Engineer: The surface this minibinder covers is a stretch of beta sheet with flanking loops and helices, on an archaeal Phage-Barnase-EndoU-ColicinE5/D-RelE like nuclease 3 domain-containing protein.

The target is: MKPIKESETLLEEMKKYLPIPAHLTRESSKALDKEGKHIDPDQEIEIVDVLDSGDMGGIVCVISKREEQQVLIVSLTHLLIKPDHPLSDKIASYQKKRIRRLKRYG

The 72-residue starting binder is: PVILFDPLTKLISILVAVSYDPKENQKVIDDTMAFFQELKKEGKVSEKFIEKQRKTLIRIIKEALEILKRKK

Analyst: The binder's second strand pairs with target V71, I73 and S75, while its second helix lies across target L51, M56 and V62. All structures and binding changes here are computed, not measured. Each trial is compared with the template, the best design so far.

Engineer: Does the L8K/I12L variant retain less affinity than the start?

Analyst: No, predicted affinity is about the same, so the template stays. Binder loop position 8 has no steady contact either way. On the second strand, L12 touches target M56 as isoleucine does and adds backbone hydrogen bonds to M56 and R98, without evident benefit.

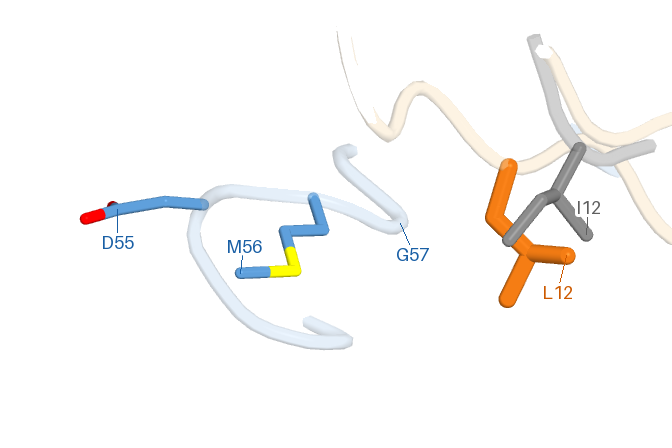
I12L beside target D55, M56 and G57, with the old side chain gray, the new one orange and the target's residues blue. Here and below, any dashes link polar atoms that lie close in one sampled model; the description keeps to bonds found in a majority of the models.

Engineer: Might L11A be expected to bind more poorly?

Analyst: No, similar binding is expected, and L11 stays. This second-strand leucine rests against target R98 and L102, while alanine meets R101 and L102. A large side chain seems unnecessary here.

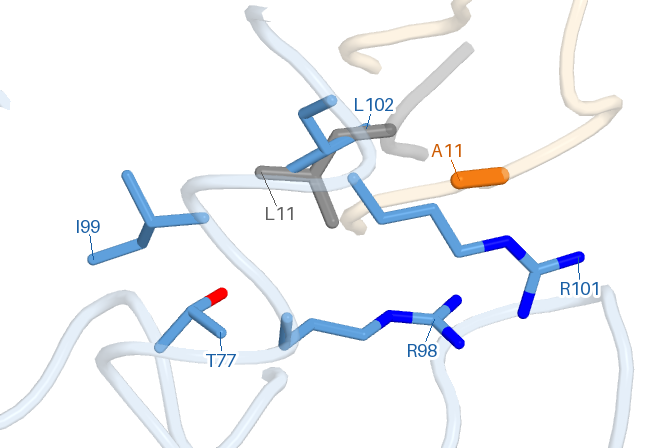
L11A with target R98, R101 and L102.

Engineer: Does L8K/V16F raise, lower or preserve binding?

Analyst: It raises predicted binding and becomes the template. K8 still has no steady partner. On the second strand, F16 keeps valine's backbone pairing and packing with target I73. Binder V18 loses its I73 contact, and binder I12 gains a backbone bond to target G57. Since L8K also appears in a neutral pair, the larger ring covering I73 is the likelier cause, though V16F is not tested alone.

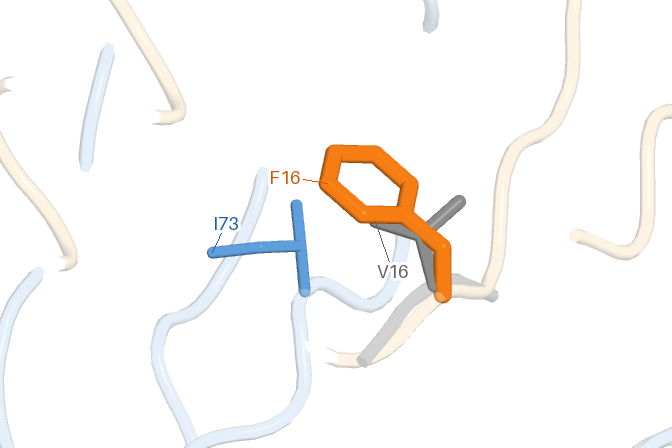
V16F with target I73.

Engineer: After P1Q, does binding go down?

Analyst: Yes, predicted binding falls, so P1 stays. At the binder's tip, proline only grazes target E35, and glutamine grazes E35 and K37. Binder I12 loses its contacts with target D55 and G57, but the local contacts offer little explanation.

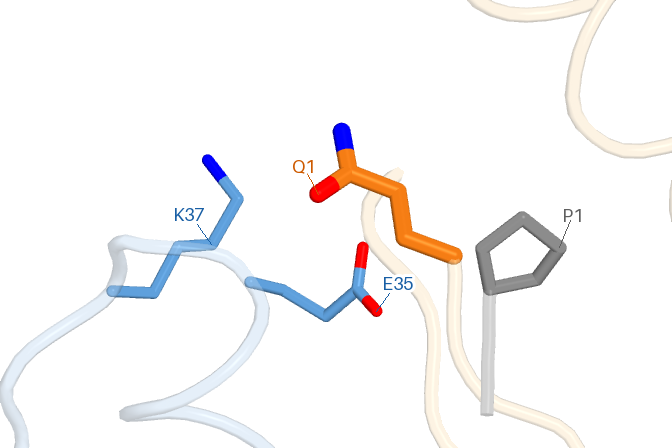
P1Q with target E35 and K37.

Engineer: Say we put in P1Q/I67T. Gain, loss or no real change?

Analyst: A predicted loss, and neither is kept. Q1 makes a backbone hydrogen bond to target E35. On the second helix, I67 packs against target D49 and V62; threonine keeps V62 and hydrogen-bonds to D49. P1Q is unfavorable alone, so threonine's share is unclear.

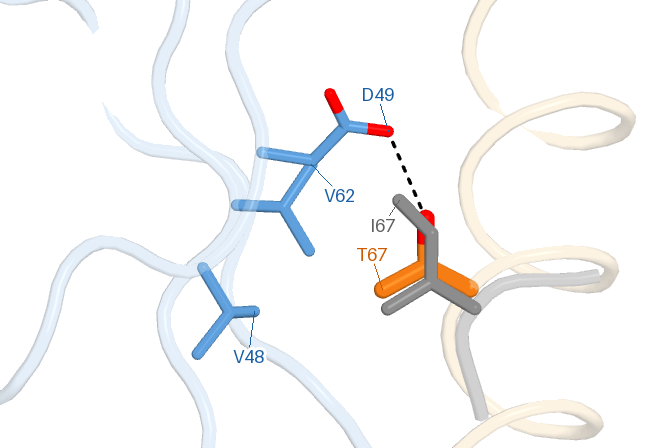
I67T with target V48, D49 and V62.

Engineer: Is A17Q likely to hurt the interaction?

Analyst: Yes, it is predicted to hurt, so alanine stays. On the second strand, A17 lightly brushes target K37, Q70, V71 and L72. Glutamine packs against K37 and hydrogen-bonds to Q70, while binder I12 loses its bond to target G57. The longer side chain may disturb how the strand sits.

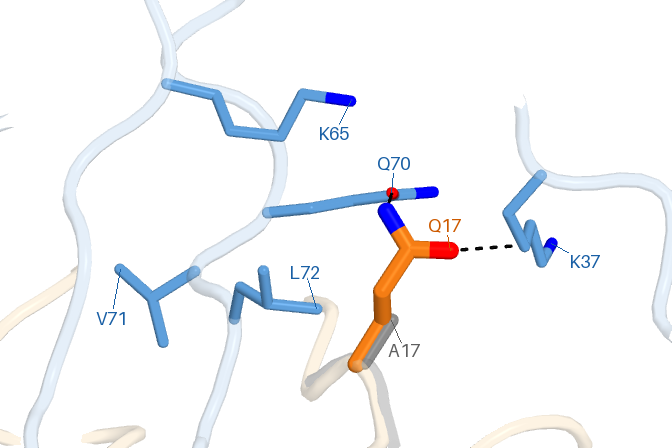
A17Q with target K37, Q70, V71 and L72.

Engineer: Does P1K/V18A retain less affinity than the template?

Analyst: Yes, far less in the prediction, and both are dropped. K1 gains a backbone bond to target E35, and A18 keeps valine's strand pairing with target V71. However, binder V2 loses its packing against E35, and binder K52 its salt bridge to target D55. Alanine favors strands less than valine, which may matter, but neither mutation is isolated.

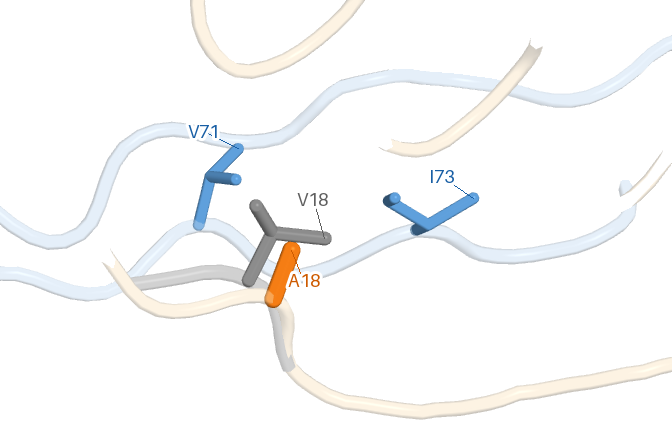
V18A with target V71 and I73.

Engineer: Might L11V bind more poorly?

Analyst: No, modelled binding is similar, and the template stands. Here leucine contacts target R98, while valine reaches R98, R101 and L102. As with alanine, the position seems tolerant of smaller nonpolar side chains.

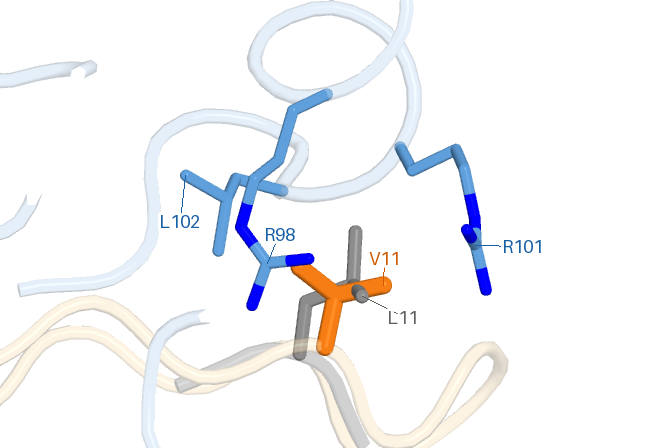
L11V with target R98, R101 and L102.

Engineer: Does A17N/I60W raise, lower or preserve binding?

Analyst: It lowers predicted binding sharply, so neither is kept. N17 goes beyond alanine's light touch, hydrogen-bonding to target Q70 and packing against Q70 and L72. On the second helix, W60 keeps target S53 but exchanges I73 for V60. Tryptophan may be too bulky between helix and sheet, though enlarging position 17 could also contribute.

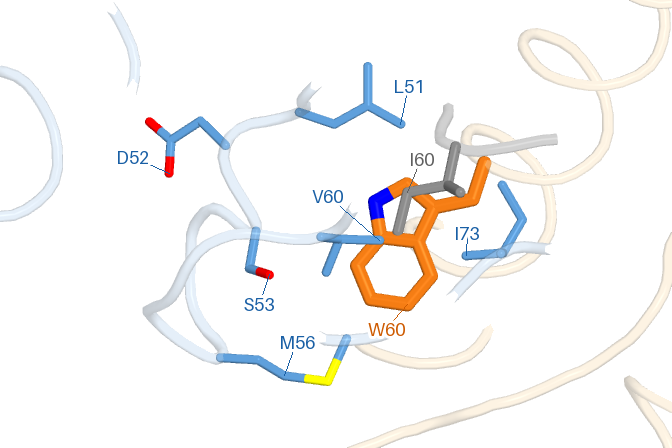
I60W with target S53, V60 and I73.

Engineer: Say we introduce D6N/L15M. Gain, loss or no real change?

Analyst: A predicted gain, giving a new template. On the first strand, D6 only packs against target L102; N6 also hydrogen-bonds to the backbone of R101, L102 and R104. Unlike aspartate, its amide can donate to carbonyls exposed at a helix end. Binder K8 now meets target Y105, and binder T9 bonds to R101. On the second strand, flexible M15 keeps leucine's contacts with target S28, L32 and V74 and adds H78. Either mutation could be responsible. Binder I12 loses its bond to target G57 here too, so that loss alone does not decide an outcome.

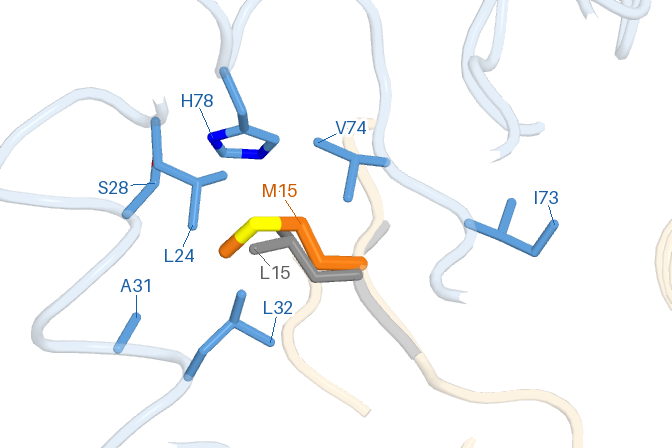
L15M with target S28, L32, V74 and H78.

Engineer: Is S13E likely to hurt the interaction?

Analyst: No, it is predicted to help, and it joins the template. This second-strand serine hydrogen-bonds to target T77 and H78 and touches L102. Glutamate bonds to S75 and T77 and forms a salt bridge with R98. Its reach and negative charge probably suit this polar, basic patch.

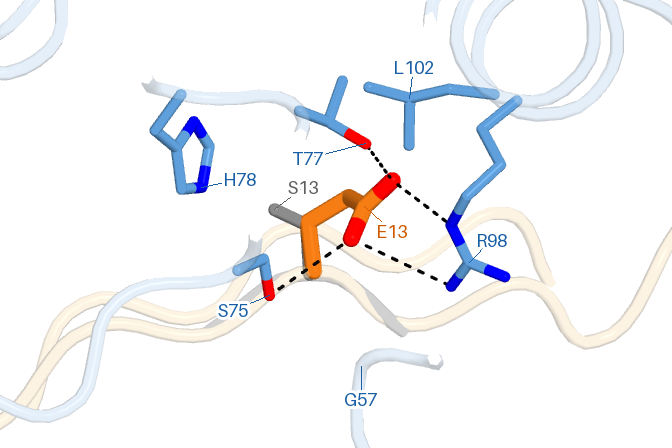
S13E with target S75, T77, H78 and R98.

Engineer: Does P1Q/Q53N retain less affinity?

Analyst: Yes, predicted affinity is much lower, and the template stays. Q1 again makes a backbone bond to target E35. On the second helix, Q53 packs against target M56 and hydrogen-bonds to its backbone; asparagine keeps only the packing, perhaps being too short. Binder N6 also loses its bond to target R104. With P1Q present, the blame cannot go to Q53N alone.

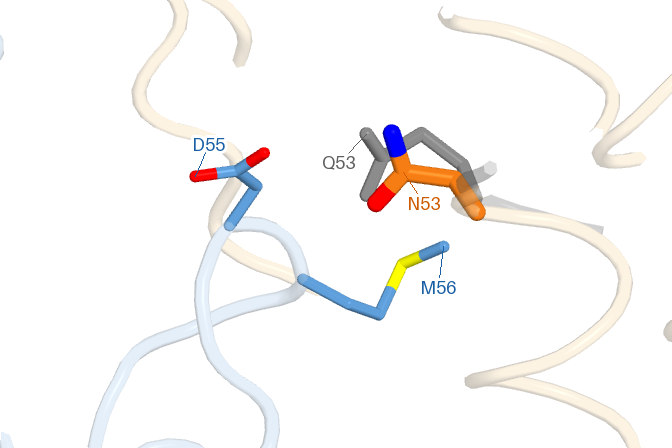
Q53N with target D55 and M56.

Engineer: Might Y20E/E63R be expected to bind more poorly?

Analyst: No, similar binding is expected, so neither is carried forward. Binder loop position 20 skims target Q69 either way. On the second helix, R63 keeps glutamate's packing against target L51 and adds a salt bridge to D49, while binder K71 stops packing against target S64. An added charge pair need not bring a net gain.

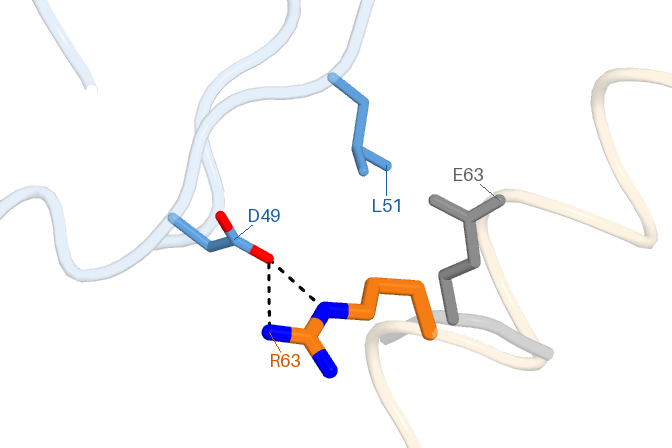
E63R with target D49 and L51.

Engineer: Does L4E raise, lower or preserve binding?

Analyst: It preserves predicted binding, and L4 stays. On the first strand, glutamate keeps leucine's contact with target L102 and adds a hydrogen bond to H78. The cost of taking a charge out of water may offset that bond.

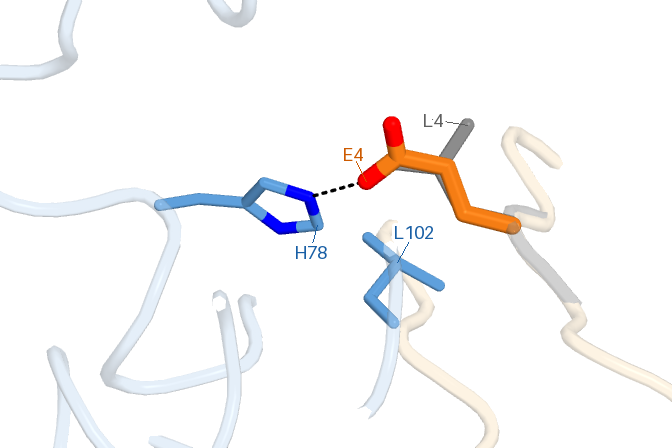
L4E with target H78 and L102.

Engineer: After K71L/K72Q, does binding go down?

Analyst: No, predicted binding goes up, and both enter the template. At the second helix's end, K71 hydrogen-bonds to and packs against target S64, whereas leucine only brushes target V48, S64 and V71. Binder K72 has no steady contact, and glutamine just grazes target Q69. Nearby, binder R70 gains a salt bridge to target D49 and binder I67 reaches target L51, though binder I60 loses target I73. The helix may settle differently, but neither mutation can be credited alone.

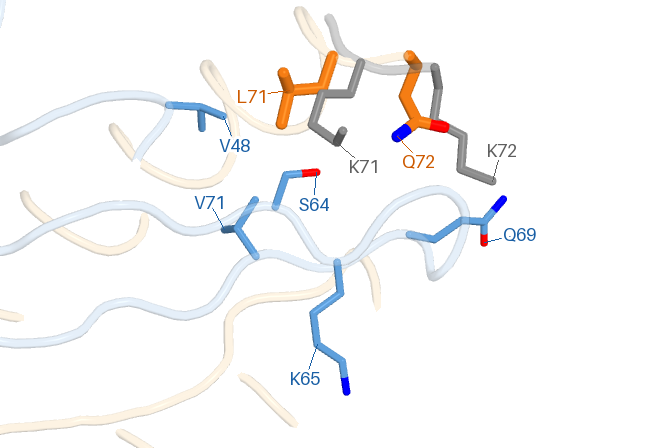
K71L/K72Q with target V48, S64, Q69 and V71.

Engineer: Say we make L71V. Gain, loss or no real change?

Analyst: No real change is predicted, so leucine stays. Valine packs against target V48 in place of leucine's glancing contacts, suggesting that either nonpolar residue fits this helix end.

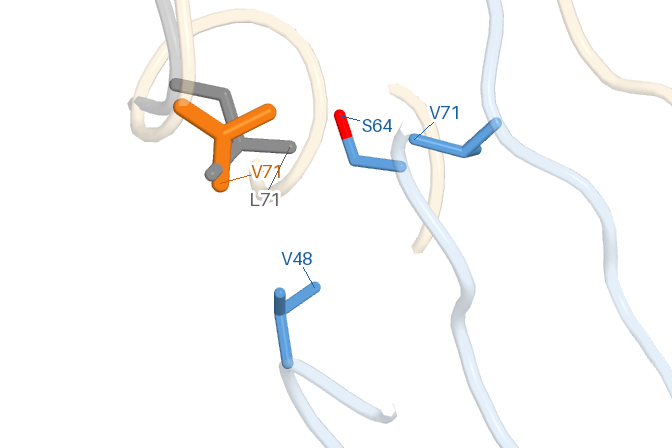
Binder L71V with target V48, S64 and V71.

Engineer: Which design comes out best overall?

Analyst: The one carrying D6N/L8K/S13E/L15M/V16F/K71L/K72Q. It is predicted to bind far better than the start, with a confidently modelled interface.

Its sequence is: PVILFNPKTKLIEIMFAVSYDPKENQKVIDDTMAFFQELKKEGKVSEKFIEKQRKTLIRIIKEALEILKRLQ

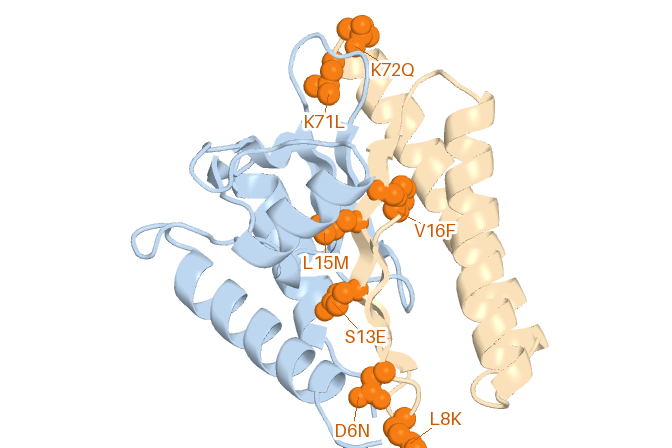
The final complex, with the target pale blue, the binder pale orange and side chains that differ from the start as orange spheres.

Engineer: What does this target want from a binder?

Analyst: The predictions favor a strand pairing binder positions 14, 16 and 18 with target S75, I73 and V71, beside a helix whose I60, A64, I67 and L68 cover the sheet. The clearest single preference is glutamate at 13, facing target R98. Support from paired mutations extends to a hydrogen-bond donor at 6, methionine at 15, an aromatic ring at 16, and a nonpolar residue at 71 alongside glutamine at 72. Binder positions 4, 11, 20 and 63 tolerate the changes tried.

The predictions disfavor glutamine in place of binder P1 or the small A17. Less certainly, since each comes with another suspect mutation, they argue against shrinking binder V18, shortening Q53 or putting a bulky ring at 60.